# Designing a minibinder against protoporphyrinogen IX dehydrogenase

The target was protoporphyrinogen IX dehydrogenase from Clostridia, possibly a single domain of it.

Target sequence: MRNLILYATKHGCTKKCAAILSQKLDGEVDLFDLKEIKGVNYDQYDKVIIGGSIYAGRIQKEVSRFCIENIDKLKEKKLGLFICCMNESIKETQINTSFPEELLNSAVVKDSFGGEFNFDHMNFMEKTIVKMISKSDPNLPKVDGKENISKLSEDSINKFAEKINKA

Starting binder sequence: GPVDEDRWEALLEEAFDNAEPENKAEAVVQAITDMFEERAAQGVSEEEAAEDEEFKQEMKAMAREMLGQ

The predicted pose of the binder on its target:
Amino acid sequence: MRNLILYATKHGCTKKCAAILSQKLDGEVDLFDLKEIKGVNYDQYDKVIIGGSIYAGRIQKEVSRFCIENIDKLKEKKLGLFICCMNESIKETQINTSFPEELLNSAVVKDSFGGEFNFDHMNFMEKTIVKMISKSDPNLPKVDGKENISKLSEDSINKFAEKINKA
Amino acid sequence: GPVDEDRWEALLEEAFDNAEPENKAEAVVQAITDMFEERAAQGVSEEEAAEDEEFKQEMKAMAREMLGQ
Repeated sequence: MRNLILYATKHGCTKKCAAILSQKLDGEVDLFDLKEIKGVNYDQYDKVIIGGSIYAGRIQKEVSRFCIENIDKLKEKKLGLFICCMNESIKETQINTSFPEELLNSAVVKDSFGGEFNFDHMNFMEKTIVKMISKSDPNLPKVDGKENISKLSEDSINKFAEKINKA
Repeated sequence: GPVDEDRWEALLEEAFDNAEPENKAEAVVQAITDMFEERAAQGVSEEEAAEDEEFKQEMKAMAREMLGQ
């Protein structure tokens, strides 16, 4: 059983999710950052998982480009699709707009694992917008722009891994 | 030229704080639009204008993503 996880990330959340997911998959798992490689021979993998972070309303373009360029081959794989998205209320819309419909229809599992705010990697305007989120959500601690905030769902990663393992 | 980050932060916070909950995303989006229009009216290079347009669109989209329903 050989699993391939391909990911792209803006601020590191998707890489973290890919690493956690890899620990929960049966068999061998290879991870590649789509921003750091030019090509992958994925013919030798039974299961392919593709994930990206949402930034500015869009999944990382390396994910979108890879999916479009490889759509016919990916449809033949046991395919998992995931996003990292902090806003739970729009996660279904974000999943459905982030991948080609053909892949969404053929995937054995698709989900959002939640997200993180990594302030060290943000510009001033990004930080300002994130501070507004904490004002809008009374269940979040007051954001001072120094400590990262994680809303990753290990339960969602576990359920995703179980579906991949059973596929 | 460089942006006055403290002033821009204050303008964004004012727009957010003054808007009704259902309007906060669009209020922030409009404030972003207005701030970049003001900067353009003061004069920027062609390179700065191209960078500003990309940055503006990314921040407007992030505001909609994070503050929208």

Every structure and outcome here reflects a computer model's view of the interface, and none was measured in a laboratory.

## Target F124 and the loop around A56

The first candidate, E5Q in binder helix 1, ranked about level with the starting design. Glutamine lay against target F124 as glutamate had, suggesting that the negative charge mattered little there. The starting design remained the template, the best design so far, on which each new candidate was built.

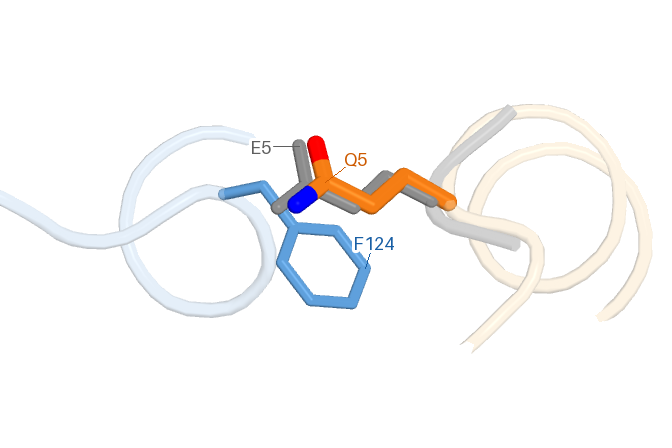
E5Q beside target F124, with the old side chain gray, the new one orange and the target blue. These views use one predicted model apiece and draw its polar contacts as dashes; some don't hold up in repeat predictions, and the text doesn't count them.

E65Y, in helix 3, ranked better and became the template. Glutamate had hydrogen-bonded to the backbone of target A56 and G57 and, through its own backbone, to target N87. Tyrosine gave up those bonds, rested against target A56, G57 and I90, and hydrogen-bonded to target Q94. Binder E58 also gained a salt bridge with target K10 and binder M62 reached target Y55, while binder A61 left target A56. The ring's broader coverage may have outweighed the lost bonds.

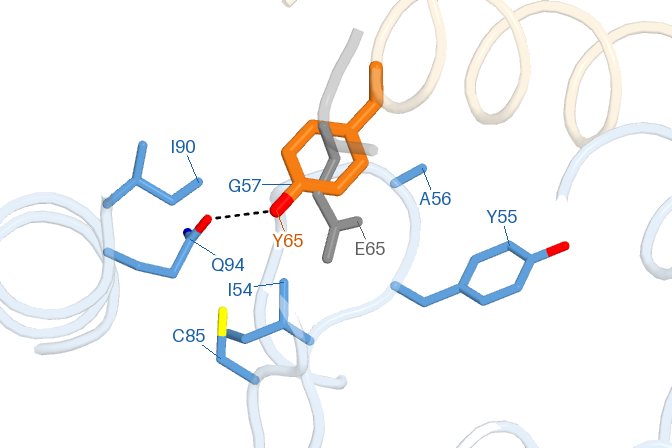
E65Y among target residues including A56, G57, I90 and Q94.

Combining E5Q, M62F and the reversion Y65E gave a candidate predicted to bind more tightly still, and all three were carried forward. Binder Q5 stayed on target F124. In helix 3, F62 kept methionine's contacts with target Y55, E126 and I129 and added V130. Binder E65 recovered its hydrogen bonds, and binder G68 formed a backbone bond to target N87, although salt bridges to target K10 and K131 disappeared. A rigid ring filling a largely hydrophobic site is a plausible explanation, but M62F was not tested alone.

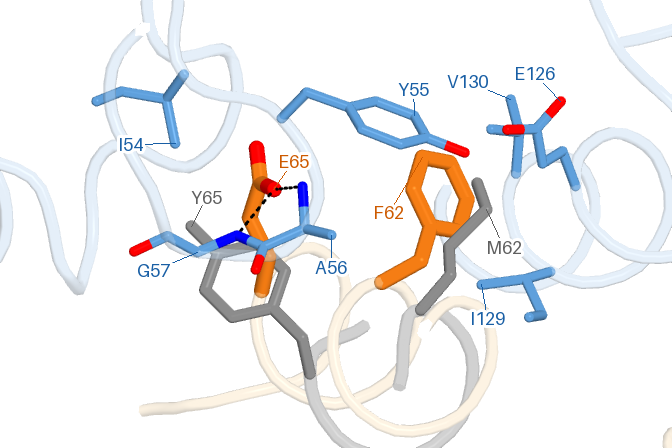
Y65E and M62F with target I54 through G57, E126, I129 and V130.

F62V, E65V and G68S together ranked far worse than this template. The short valine at binder position 62 no longer reached target E126 or V130. Valine at 65 still touched target A56 and G57, but its side chain could not accept hydrogen bonds from their backbone. In the binder's terminal loop, S68 lost glycine's bond to target N87. Any of these losses could have contributed.

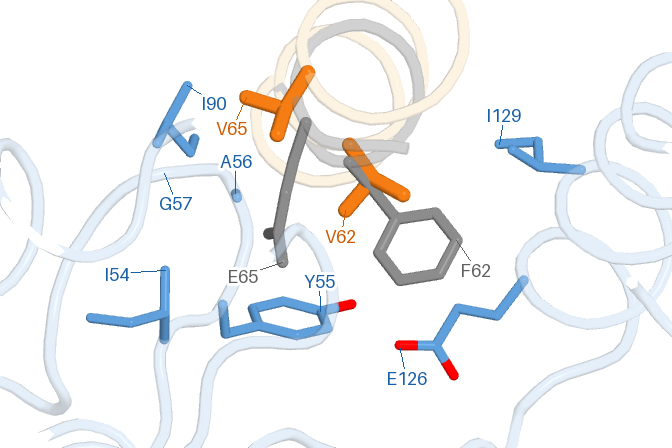
E65V and F62V near target Y55, A56, G57, E126 and I129.

## The target surface from N123 to M125

Q5N left the ranking essentially unchanged and was not kept. The shorter amide still met target F124, so this contact seemed to tolerate modest changes in length as well as charge.

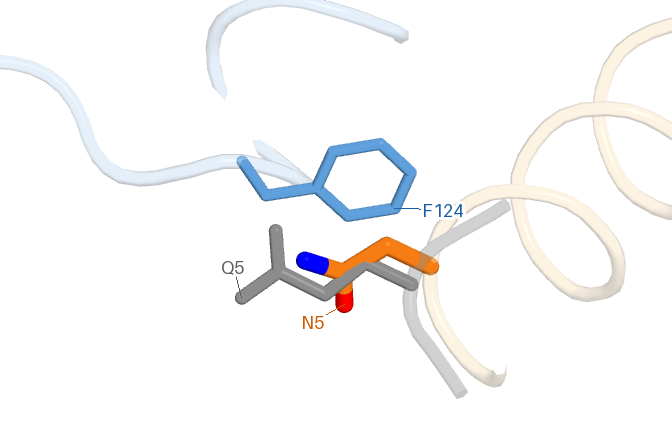
Q5N next to target F124.

With F55Y in binder helix 3, predicted binding became tighter, and this candidate took over as the template. Phenylalanine had rested against target N123 and M125. Tyrosine preserved both contacts and added a hydrogen bond to N123, while binder E65 lost some packing against target G57. The added hydroxyl probably helped by giving the target's asparagine a polar partner without sacrificing the ring.

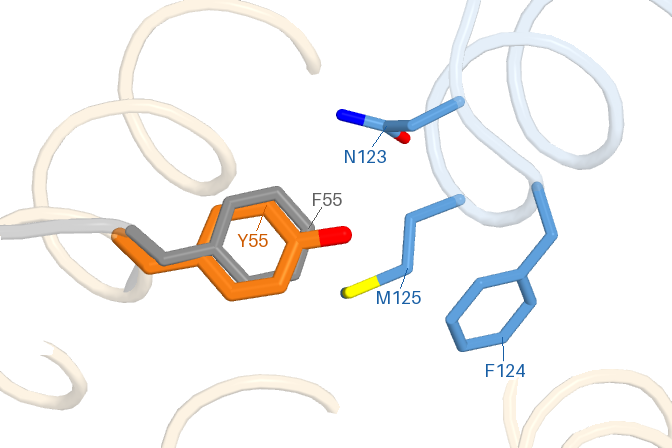
F55Y alongside target N123, F124 and M125.

The helix 3 substitutions Y55L, E58Q and M59Y produced a much worse rank. Binder L55 made no lasting contact, and binder Q58 only grazed target Y55, which glutamate had leaned on. Binder Y59 took over the hydrogen bond to target N123 and kept M125, but lost methionine's contact with E126. Binder I32 and F36 also came away from target M125. Supplying the N123 bond from another position was apparently not enough to offset the combined changes.

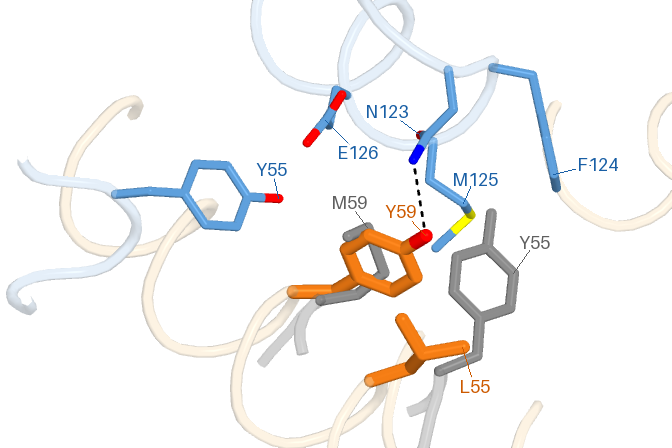
M59Y and Y55L with target Y55 and N123 through E126.

## Binder helix 1 and the contact with target A56

E9F and L12A in helix 1, joined by A61I in helix 3, were predicted to weaken binding greatly. Binder E9 had touched target F124 and T128, whereas phenylalanine only brushed T128. Shortening binder L12 exchanged its contact with target T128 for one with M132, and binder W8 picked up T128 and I129. Binder I61 still met target A56, but nearby E65 lost target I54 and G68 lost its bond to target N87. With both helices altered, the cause could not be assigned.

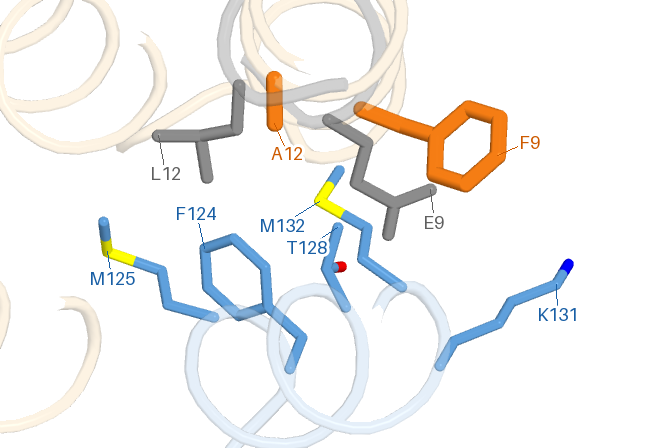
L12A and E9F facing target F124, M125, T128, K131 and M132.

E13M made no real difference to the rank, and the template was retained. This helix 1 glutamate had been just within reach of target T128, M132 and K135. Methionine settled against M132 and K135, as a flexible nonpolar chain can, but the extra contact brought no evident benefit.

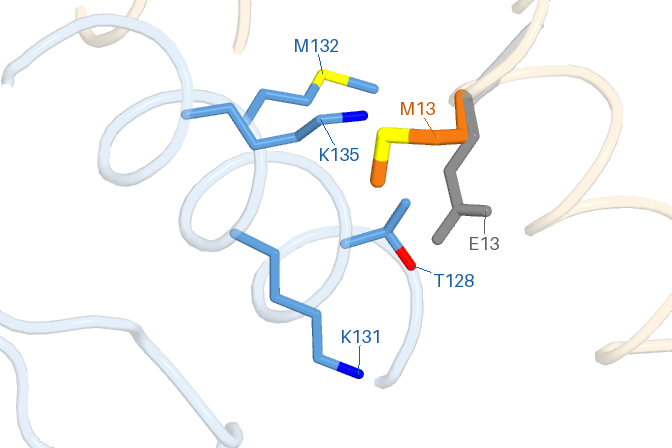
E13M near target T128, K131, M132 and K135.

On its own, A61I ranked far worse. Isoleucine touched target A56 just as alanine had, but one helical turn away, binder E65 lost its contact with target I54 and its hydrogen bonds to target A56 and N87. The branched side chain probably held helix 3 away from the target loop. This substitution could therefore have accounted for much of the decline when it accompanied E9F and L12A.

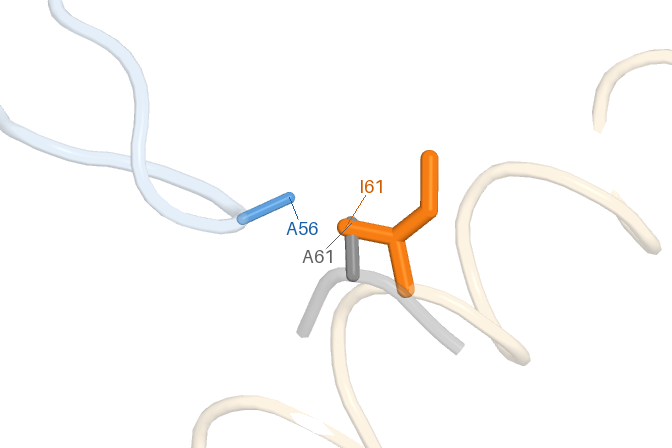
A61I against target A56.

The helix 1 candidate F16H ranked alongside the template and did not replace it. Phenylalanine had lain against target M132 and K135, and histidine kept only M132. A smaller, more polar ring seemed adequate here.

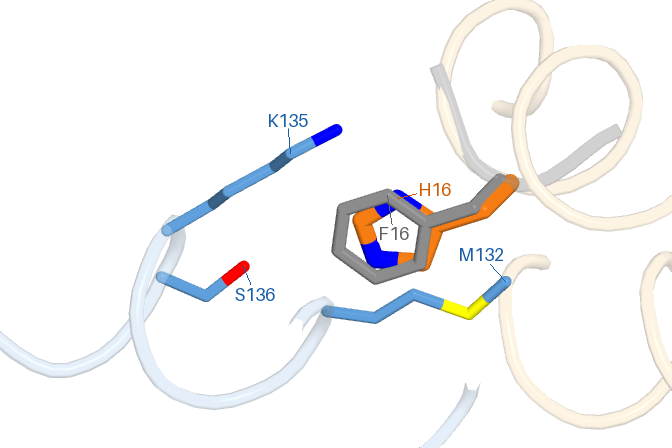
F16H beside target M132, K135 and S136.

Predicted binding was much weaker for the combination of Q5Y, Y55L and Q69A. Binder Y5 maintained the contact with target F124, and the terminal residue 69 remained marginal to target S89 and I90. Binder L55, however, lost the hydrogen bond to target N123 and the contact with M125. Binder V3 and E9 also let go of target F124 and T128, respectively. Y55L was the likeliest cause, having now appeared twice in poorly ranked candidates, though never alone.

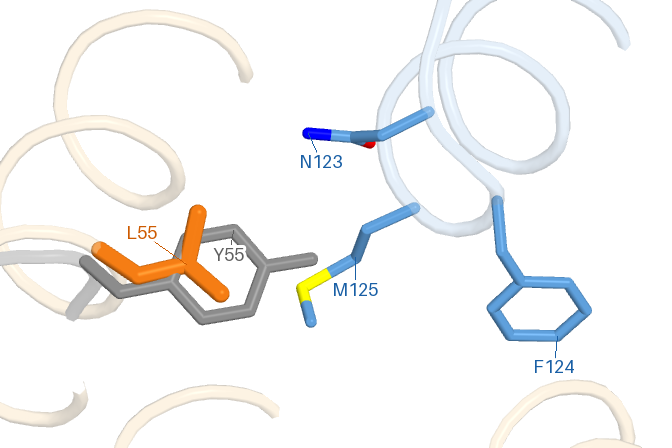
Y55L with target N123, F124 and M125.

## The target helix from E126 to K135

L67Y, at the end of binder helix 3, ranked much the same as the template and was set aside. Leucine had contacted target I129 and M132. Tyrosine kept I129, hydrogen-bonded to its backbone and exchanged M132 for I133, while binder E65 lost target I54. The gains and losses may simply have balanced.

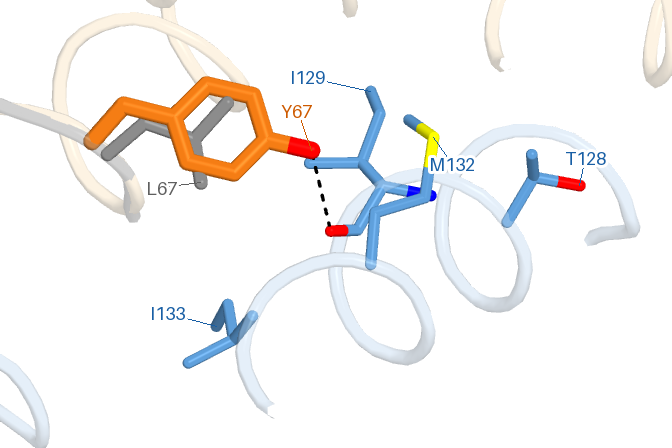
L67Y next to target T128, I129, M132 and I133.

E58F, in helix 3, ranked worse. Glutamate had touched only target Y55, and the ring extended this to target A56 and E126. Elsewhere some contacts formed, but binder F16 lost target K135 and binder L67 lost target M132. The contacts did not clearly explain the decline, although the larger residue may have disturbed how the binder sat along the target helix.

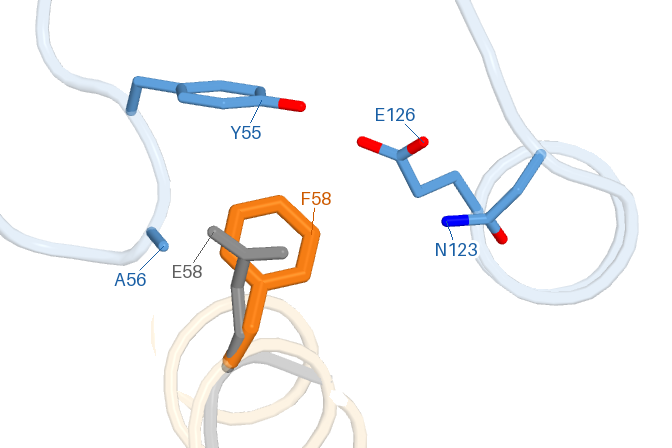
E58F among target Y55, A56, N123 and E126.

For F16L, the model predicted much weaker binding. Leucine met target M132 and I133 in place of M132 and K135, and the whole binder shifted. Binder W8 made new contacts, but D17 lost its salt bridge with target K135, E9 left target T128 and I32 left target M125. Histidine at position 16 had also lacked the K135 contact without penalty, so a flat ring probably mattered more than that contact or hydrophobicity alone.

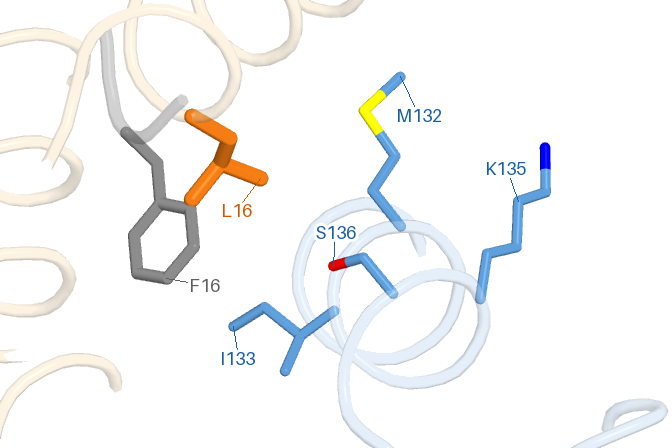
F16L near target M132, I133, K135 and S136.

## The target surfaces around F124 and A56

The rank hardly moved with E9I in helix 1, so the template kept glutamate. Isoleucine held on to target F124 but not T128. Neither the charge at binder position 9 nor its contact with T128 appeared essential.

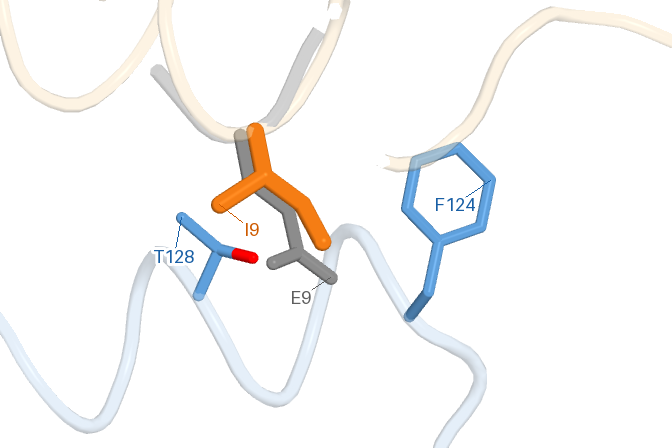
E9I facing target F124 and T128.

Y55A ranked far below the template. Cutting the binder's tyrosine back to a methyl group removed its hydrogen bond to target N123 and its contacts with N123 and M125. Binder E65 also slipped from target I54 to target Y55. This single substitution supported the inference that binder Y55 was an anchor, and agreed with both candidates that had carried leucine there.

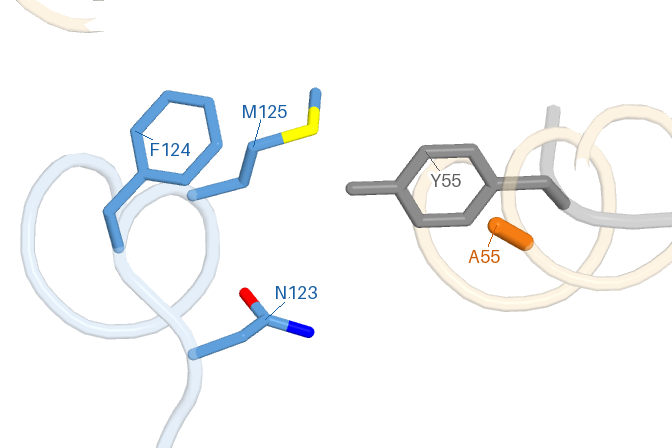
Y55A beside target N123, F124 and M125.

A61F was predicted to bind far more weakly. The ring still touched target A56, but binder E65 lost target I54 and its hydrogen bond to the A56 backbone, and binder E9 lost target T128. Isoleucine had disturbed E65 in a similar way, which suggested that bulk at binder position 61, whether branched or aromatic, prevented a close approach to the loop.

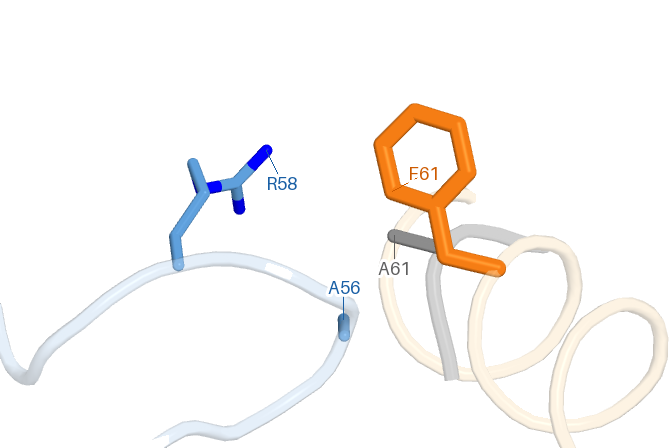
A61F with target A56 and R58.

## What the predictions favored at this target

The best design overall was the template established by F55Y. It differed from the start by E5Q, F55Y and M62F, ranked far better, and had a confidently predicted interface.

Final binder sequence: GPVDQDRWEALLEEAFDNAEPENKAEAVVQAITDMFEERAAQGVSEEEAAEDEEYKQEMKAFAREMLGQ

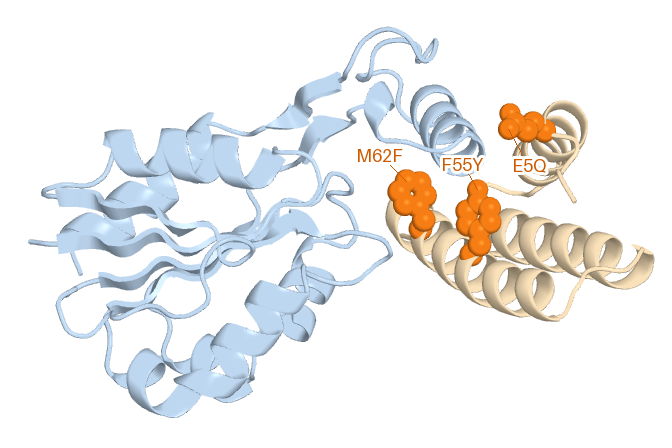
The final complex, with the target pale blue, the binder pale orange and the side chains that differ from the start as orange spheres.

The predictions favored a binder that covered the hydrophobic face of the target helix while staying close to the loop at target A56 and G57. Binder helix 3 carried the clearest preferences. Position 55 did best with tyrosine, whose ring lay against target N123 and M125 and which hydrogen-bonded to N123. Phenylalanine at 62 spanned target Y55, E126, I129 and V130, though its benefit was inferred from combined substitutions. Position 61 called for a small residue such as alanine. At 65, glutamate bonded to the loop backbone in the best design, but tyrosine had ranked better in the starting background.

In helix 1, position 16 favored a ring, phenylalanine or histidine, against target M132, next to the salt bridge between binder D17 and target K135. Binder W8, V28, I32, F36 and M66 supplied further hydrophobic contact but were never varied. Positions 5, 9, 13 and 67 accepted the single substitutions tried without improving.

The predictions argued against bulk at binder position 61, loss of the ring at 55, leucine at 16 and, less strongly, phenylalanine at 58. Extra contacts alone were a poor guide, and the favored side chains were those that suited their site while leaving the binder well seated on both the helix and the loop.